# Mutating a nanobody against a Fictibacillus YbgA family protein

The target, a YbgA family protein from Fictibacillus: MSARKEAELEWAKQKYDVMAKGYQHYSRIRDSFREAKEEEDYNVILDELGEMEKLPYSRKAFLNTAEHVWGYFKKSAALEEKNRFFDLLTQCRSLPNEFLLSQPESAKLLSYIKQTLLVSYPNPYLEQSALLKKVPGTAL

The starting nanobody, numbered sequentially along the chain: QVQLVESGGGLVQPRGSLRLSCAASGFKIPEMPFSWYRQAPGKEREMVSTIFYLGIMQNYSDSVKGRFTISRDNAKNTVYLHMNSLKPEDTAVYYCNAKNKRSSPWGQGTQVTVSS

Structure prediction before any mutation:
């Protein structure tokens, strides 16, 4: 597999995770792809994605990212599902400015997306998203 | 206009140390990865070390790993290469450049000479 193909596949998985950490980080990777020409350039992108894994989440960026993700469901979801999503999103307004996904508010929202919305309305792109894969399997 | 100015080279004895500086103007260092390169006479330019966008990760060529350290000072808009345990084979002109900025001009470089 070429470094270009590997970087493109990894970016598809990482996009919302990076976006939830800060839009400037999303923009950085997008610009790196626009400028990439050589195999080494794509290896640099993979290294940059690895660096961004170490960042905390931004409350503002996470809320915006969650609303982008809601866009996948808004035409299909029932009113009760919409009300629950936005109730959980509103609870996330109490998160610290920077946080880890272990915080209960973010975990509840991401679990709802993964375990309720994606089960009812499957989407392969979201199912492979790193942000949603970081949700604990069950909050028992 | 983007400019990169290398400095800090010189003549040193084996096992000596040097610190190279790369001062940038026309953009800010945290906006992209930066690399140090070197070119010995008759050889192709080779990557020595890279500091990535956030400054948390660094990469080194096998020939310098453990001896060289890349760092940066965002307030001074400067990238450094701390070279220790220098060997004659480290003799080269050293250049800095943005890792993913293809059209960035190369500077004059800074000569490092390690006596044999």
């Amino acid at each position: 597999m070429s470094a270009r193909k590997e970087a493109e596949l990894e970016w598809a998985k990482q996009k919302y995770d990076v976006m939830a950490k800060g839009y400037q980080h999303y923009s950085r990777i997008r610009d790196s792809f626009r400028e990439a020409k050589e195999e080494e350039d794509y290896n640099v992108i993979l290294d940059e994605l690895g660096e961004m894994e170490k960042l905390p989440y931004s409350r503002k960026a996470f809320l915006n990212t969650a609303e982008h993700v809601w866009g996948y469901f808004k035409k299909s979801a029932a009113l009760e599902e919409k009300n629950r999503f936005f109730d959980l999103l509103t609870q996330c307004r109490s998160l610290p400015n920077e946080f880890l996904l272990s915080q209960p508010e973010s975990a509840k929202l991401l679990s709802y997306i993964k375990q309720t919305l994606l089960v009812s309305y499957p989407n392969p792109y979201l199912e492979q998203s790193a942000l949603l894969k970081k949700v604990p399997g069950t909050a028992l | 206009q983007v400019q990169l100015v290398e400095s800090g080279g010189g003549l040193v004895q084996p096992r000596g140390s040097l610190r190279l500086s790369c001062a940038a103007s026309g953009f800010k260092i945290p906006e992209m990865p930066f690399s140090w390169y070197r070119q010995a006479p008759g050889k192709e330019r080779e990557m020595v070390s890279t500091i990535f966008y956030l400054g948390i990760m660094q990469n080194y060529s096998d020939s310098v790993k453990g001896r060289f350290t890349i760092s940066r000072d965002n307030a001074k808009n400067t990238v450094y290469l701390h070279m220790n345990s220098l060997k004659p084979e480290d003799t080269a002109v050293y250049y800095c450049n943005a890792k993913n900025k293809r059209s960035s001009p190369w500077g004059q470089g800074t000569q490092v000479t390690v006596s044999s």

Every structure and effect on binding here is computed, so each is a presumably sensible estimate and none is a measurement.

## Candidate 1: G55W+K99S

The nanobody's Gly55, in CDR2, makes a backbone hydrogen bond to target Glu51, and its Lys99, in CDR3, forms a salt bridge with target Glu40. With G55W+K99S, predicted binding is weaker, so the starting design remains the parent sequence.

The mutant cannot be placed reliably on the target. Serine gives up a positive charge and tryptophan may crowd the loop, but either could be responsible.

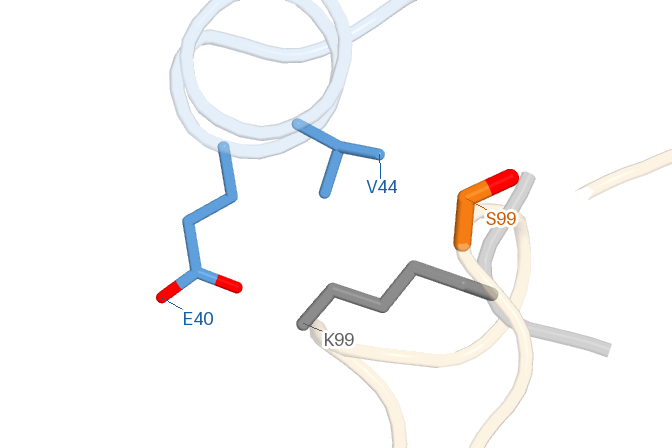
K99S beside target Glu40 and Val44, with the old side chain gray, the new one orange and target residues blue. Dashes in these pictures mark polar contacts in a single prediction; the discussion ignores those that don't recur across predictions.

## Candidate 2: M32Y+L54I

Met32 in CDR1 only grazes target Arg28. Leu54 in CDR2 rests against target Glu51, Met52 and Leu55, with a backbone hydrogen bond to that glutamate. The modelled interaction gets much stronger with M32Y+L54I, and this becomes the parent sequence.

Tyr32 packs against target Arg28, plausibly because an aromatic ring suits arginine's flat, charged end. Ile54 loses only the contact with target Met52. Elsewhere, binder Tyr53 reaches target His25, while binder Asn100 meets target Ser32 and hydrogen-bonds to the backbone of target Asp41.

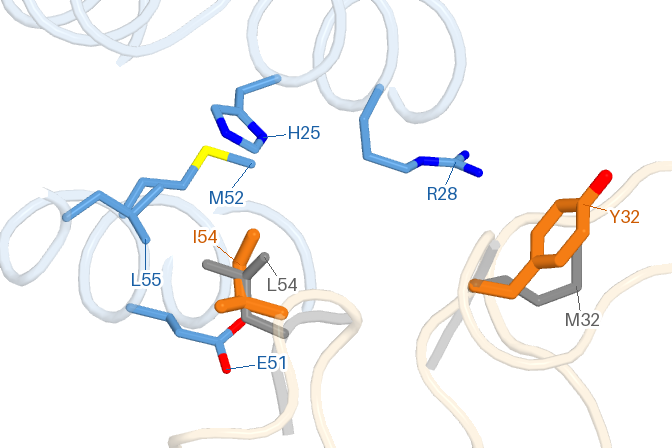
M32Y and L54I with target His25, Arg28, Glu51, Met52 and Leu55.

## Candidate 3: I56H

Ile56 in CDR2 lies against target Glu51 and Lys54, and its backbone hydrogen-bonds to the former. I56H is predicted to be very harmful and is dropped.

No dependable binding arrangement emerges. A polar imidazole ring may be a poor substitute for a branched hydrocarbon lying along the carbon stems of those target side chains.

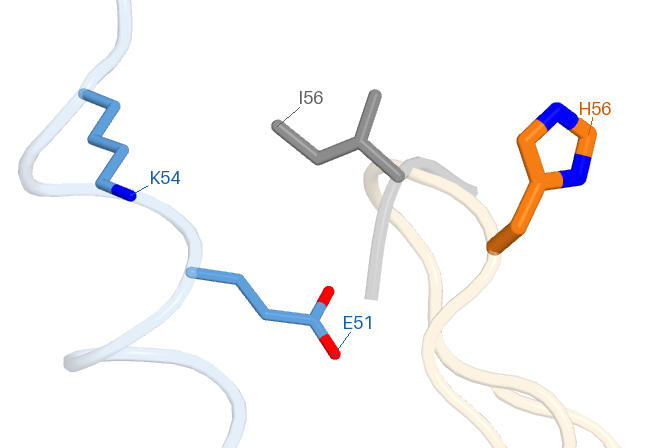
I56H beside target Glu51 and Lys54.

## Candidate 4: I54L

The binder's Ile54 touches target Glu51 and Leu55, and I54L restores the starting residue. This candidate is expected to be a stronger binder and takes over as the parent sequence.

Leu54 regains target Met52, probably because branching farther from the backbone suits this hydrophobic patch, and binder Phe52 adds contact with target Glu48. Only M32Y now differs from the start, so the tyrosine accounts for the earlier predicted gain.

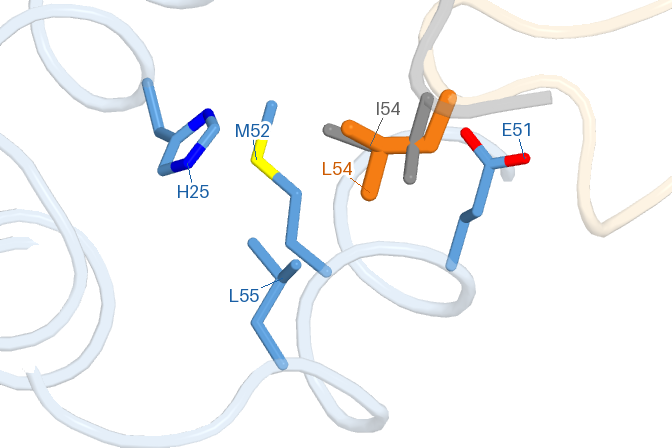
I54L with target His25, Glu51, Met52 and Leu55.

## Candidate 5: P33H+Y53N

Pro33 in CDR1 sits against target Val44 and Glu48. Tyr53 in CDR2 contacts target His25, Arg28 and Met52, hydrogen-bonding to the histidine. P33H+Y53N makes predicted binding much weaker, and the parent sequence stays.

The nanobody's position becomes uncertain. Losing proline's rigidity or tyrosine's broad surface could matter, but the two effects cannot be separated.

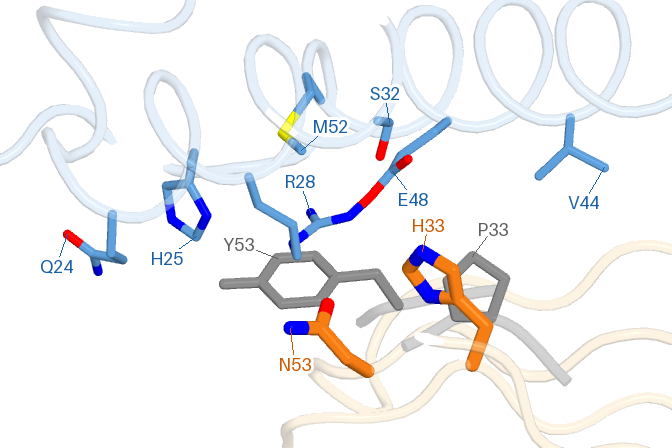
P33H and Y53N with target His25, Arg28, Val44, Glu48 and Met52.

## Candidate 6: Y53K+N100D

Y53K+N100D replaces the same tyrosine along with Asn100 in CDR3, which touches target Ser32 and makes hydrogen bonds with target Arg28 and the backbone of target Asp41. The modelled interaction gets far weaker, and neither mutation is kept.

The nanobody shifts. Lys53 forms a salt bridge with target Glu48, while Asp100 ends up near the like charge of target Asp47. Despite some new contacts, binder Glu31, Pro33 and Tyr37 lose links to target Arg28, Glu48 and Glu40, respectively. Repulsion and displacement seem to outweigh the added charge pairing.

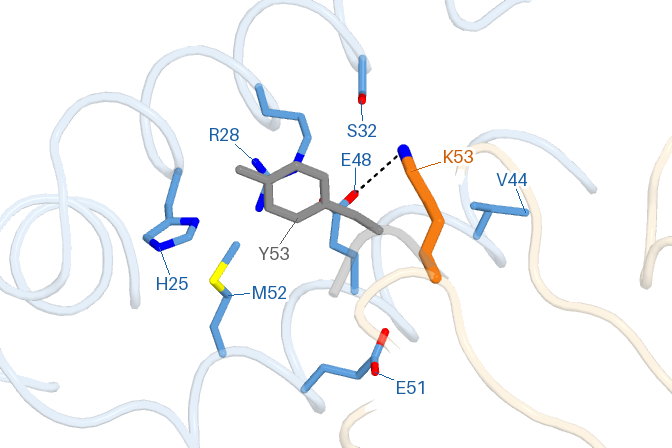
Y53K with target His25, Arg28, Glu48, Glu51 and Met52.

## Candidate 7: E31Q+I56R

Glu31 in CDR1 hydrogen-bonds through its backbone to target Arg28, and binder Ile56 lies across target Glu51 and Lys54. E31Q+I56R is expected to give a much weaker binder and is discarded.

Both positions keep their backbone bonds, but Arg56 no longer touches target Lys54, perhaps because the two positive charges repel. Gln31 also removes a negative charge near target Arg28, so the blame may be shared.

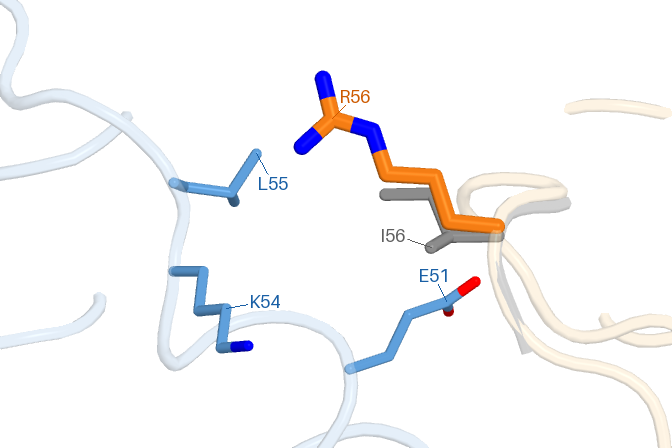
I56R beside target Glu51, Lys54 and Leu55.

## Candidate 8: Y53G+N59S

Both mutations fall in CDR2, where Tyr53 covers target His25, Arg28 and Met52, and Asn59 hydrogen-bonds to target Asp47. Y53G+N59S is predicted to be very harmful, leaving the parent sequence unchanged.

Gly53 makes only backbone hydrogen bonds, to target Glu48 and Glu51, and Ser59 has no consistent partner. Serine may be too short for the asparagine's job, while glycine may loosen the loop.

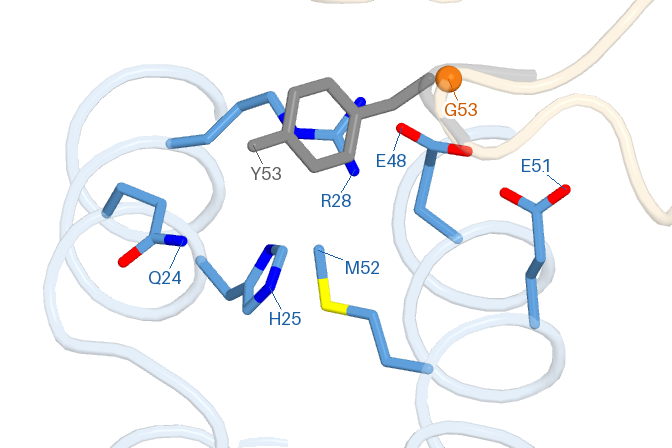
Y53G with target His25, Arg28, Glu48, Glu51 and Met52.

## Candidate 9: M57N+K99E

Met57 in CDR2 leans on target Asp47 and Glu51. In the parent sequence, binder Lys99 pairs with target Glu40 and Asp41 and touches target Val44. Predicted binding is far weaker with M57N+K99E, which is not carried forward.

Asn57 trades its contact with target Asp47 for a hydrogen bond to target Lys54. Glu99 puts a negative charge beside target Asp41. Turning attraction into repulsion is a likely cause, though it is not tested alone.

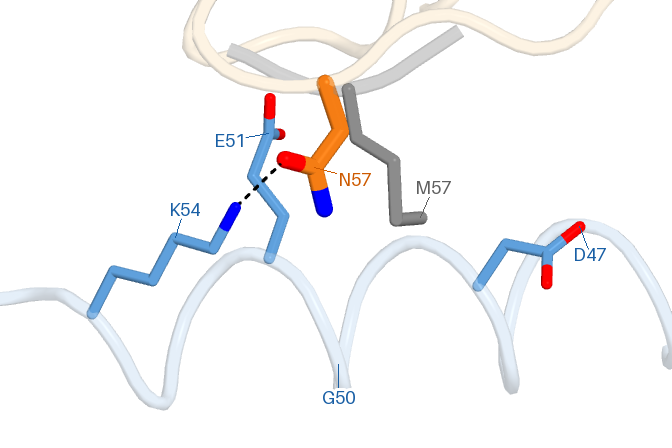
M57N with target Asp47, Gly50, Glu51 and Lys54.

## Candidate 10: F52L

Phe52 in CDR2 packs against target Val44, Asp47 and Glu48. F52L is predicted to be harmless but brings no clear gain, so phenylalanine stays.

Leu52 touches target Asp47, Glu48 and Glu51, while binder Met57 loses target Asp47. A sizeable nonpolar side chain apparently serves here without being aromatic.

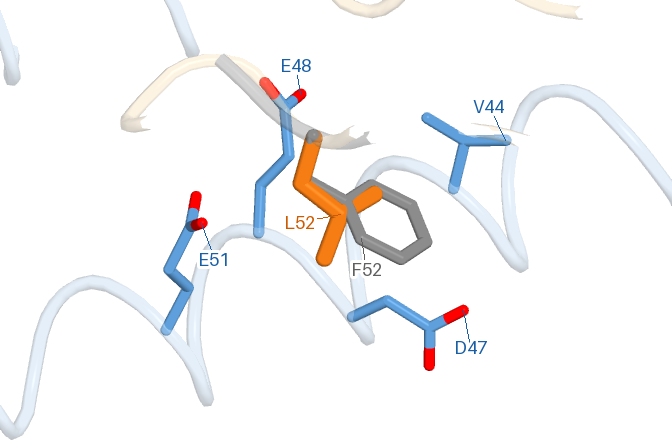
F52L with target Val44, Asp47, Glu48 and Glu51.

## Candidate 11: L54Y+N100E

Binder Leu54 occupies the patch at target Met52 and Leu55, and binder Asn100 engages target Arg28, Ser32 and Asp41. Under L54Y+N100E the modelled interaction gets much weaker, and both mutations are dropped.

There is no trustworthy complex to inspect. Tyrosine may be too bulky for the patch, and glutamate may be repelled by the acidic target helix.

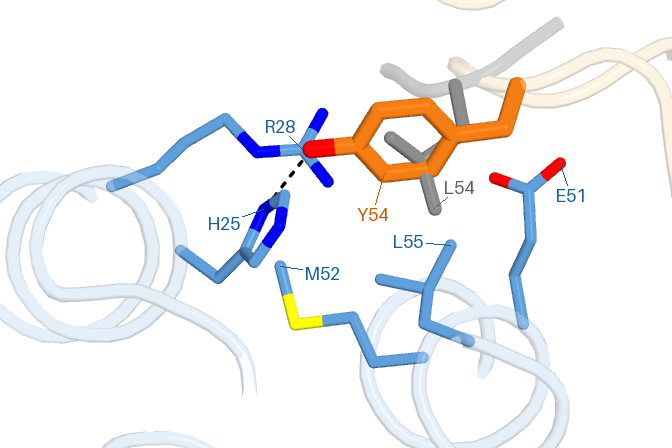
L54Y with target His25, Arg28, Glu51, Met52 and Leu55.

## Candidate 12: F52G+R102P

Binder Phe52 covers target Val44, Asp47 and Glu48, while Arg102 in CDR3 rests on target Glu35. The F52G+R102P mutant is expected to be a far weaker binder and is set aside.

Gly52 merely brushes target Glu51, and neighbouring Tyr53 stops packing against target His25. Pro102 still contacts target Glu35. The gap left by the ring is a plausible cause, although proline also removes a charge and constrains CDR3.

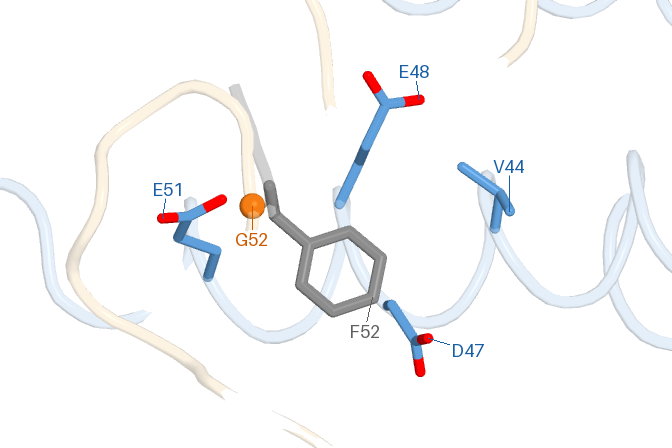
F52G with target Val44, Asp47, Glu48 and Glu51.

## Candidate 13: F52L+Y53S

F52L+Y53S replaces two adjacent CDR2 rings, one on target Val44, Asp47 and Glu48, the other on target His25, Arg28 and Met52. Predicted binding is about the same, and the parent sequence is retained.

Leu52 behaves as it does alone. Ser53 still touches target Arg28 and hydrogen-bonds to target Glu48 through both backbone and side chain. These bonds may offset the lost packing, so the earlier predicted losses involving position 53 cannot simply be blamed on a missing ring.

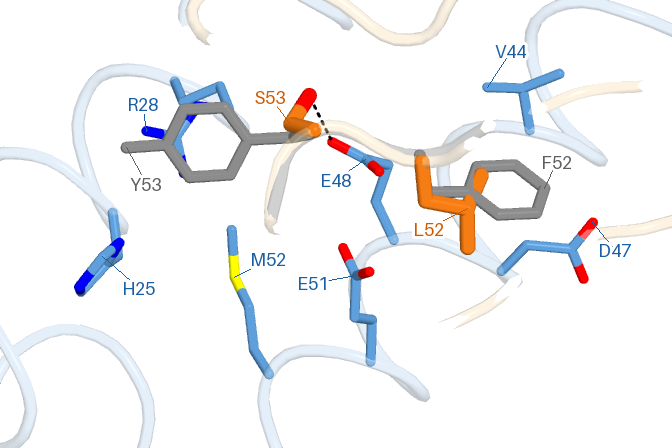
F52L and Y53S with target His25, Arg28, Val44, Asp47, Glu48, Glu51 and Met52.

## Candidate 14: G55N

Gly55 belongs to a stretch of CDR2 backbone that hydrogen-bonds to target Glu51. G55N is predicted to be very harmful, so glycine remains.

The prediction settles on no convincing placement. Glycine may permit a tight turn or close approach that a side chain disturbs, which would also fit the candidate carrying G55W.

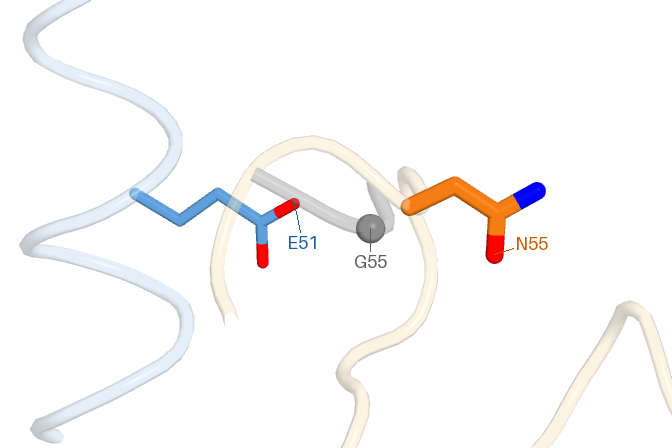
G55N beside target Glu51.

## Candidate 15: K99R+K101A

In CDR3, Lys99 forms salt bridges with target Glu40 and Asp41 and touches target Val44, whereas Lys101 hardly reaches target Glu35. K99R+K101A is predicted to be helpful, and both mutations enter the parent sequence.

Arg99 pairs with target Asp41 and packs against target Glu40 and Val44, while Ala101 stays peripheral. Binder Tyr53 gains a backbone bond to target Glu51 and binder Asn100 reaches target Ala36, though links from binder Tyr37 and Phe52 to target Glu40 and Glu48 disappear. Arginine's broader charged group may fit better, but a contribution from alanine cannot be excluded.

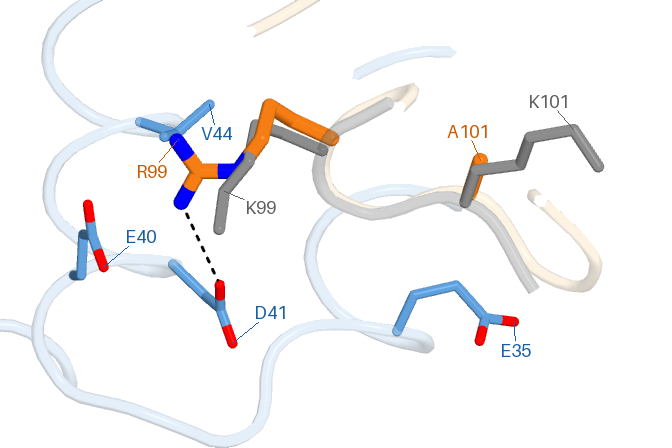
K99R and K101A with target Glu35, Glu40, Asp41 and Val44.

## Candidate 16: R99I

R99I replaces the binder arginine that contacts target Glu40, Asp41 and Val44. The modelled interaction gets much weaker, so arginine is kept.

Ile99 holds on to target Val44 alone, and the salt bridge is gone. Hydrophobic contact by itself seems insufficient where a long, positive side chain can reach the neighbouring acids.

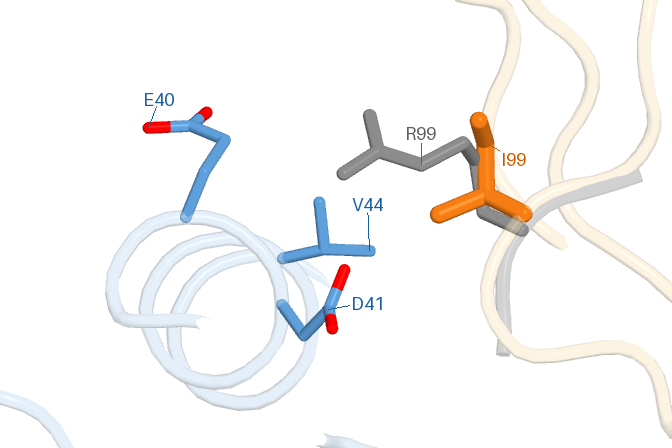
R99I with target Glu40, Asp41 and Val44.

## Candidate 17: E31L+M57S

Binder Glu31 makes its backbone bond to target Arg28, and binder Met57 lies along target Asp47 and Glu51. With E31L+M57S, predicted binding is much weaker, and the parent sequence stands.

Both positions retain their backbone bonds, but Ser57 no longer reaches target Asp47. Binder Tyr53 loses its bond to target Glu51, and binder Arg102 leaves target Glu35. Reduced packing at 57 or the missing charge at 31 could explain the result.

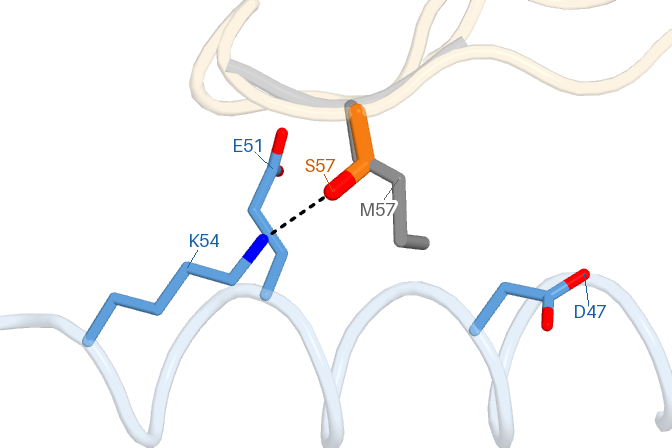
M57S with target Asp47, Glu51 and Lys54.

## The final design and what the target wants

The best design carries M32Y+K99R+K101A and is expected to be a much stronger binder than the start, with a confidently predicted interface.

Final sequence: QVQLVESGGGLVQPRGSLRLSCAASGFKIPEYPFSWYRQAPGKEREMVSTIFYLGIMQNYSDSVKGRFTISRDNAKNTVYLHMNSLKPEDTAVYYCNARNARSSPWGQGTQVTVSS

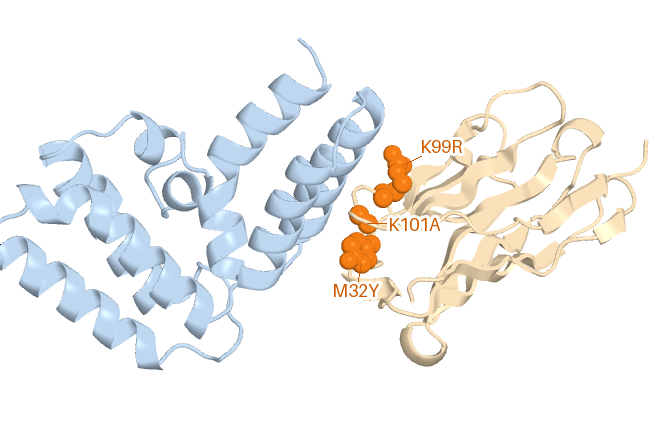
The whole final complex, with the target pale blue, the binder pale orange and the side chains changed by M32Y+K99R+K101A as orange spheres.

The predictions favor a binder whose CDR2 backbone, from residue 53 to 57, hydrogen-bonds to target Glu51. That loop does best with Gly55 surrounded by nonpolar side chains: Leu54, Ile56, probably Met57, and phenylalanine or leucine at 52. Position 53 accepts tyrosine or, at least alongside Leu52, a hydrogen-bonding serine.

Outside that loop, they favor tyrosine at binder position 32 against target Arg28, and a long, positive side chain at 99 facing target Glu40 and Asp41. The binder's Glu31, Pro33, Asn59, Asn100 and Arg102 also make contacts and seem worth keeping, although each is changed only in a double mutant.

The predictions argue against a side chain at binder position 55, histidine at 56 and isoleucine at 99. With less certainty, because the mutations come in pairs, they also discourage glycine at 52, arginine at 56, and acidic residues at 99 or 100, close to an already acidic target helix.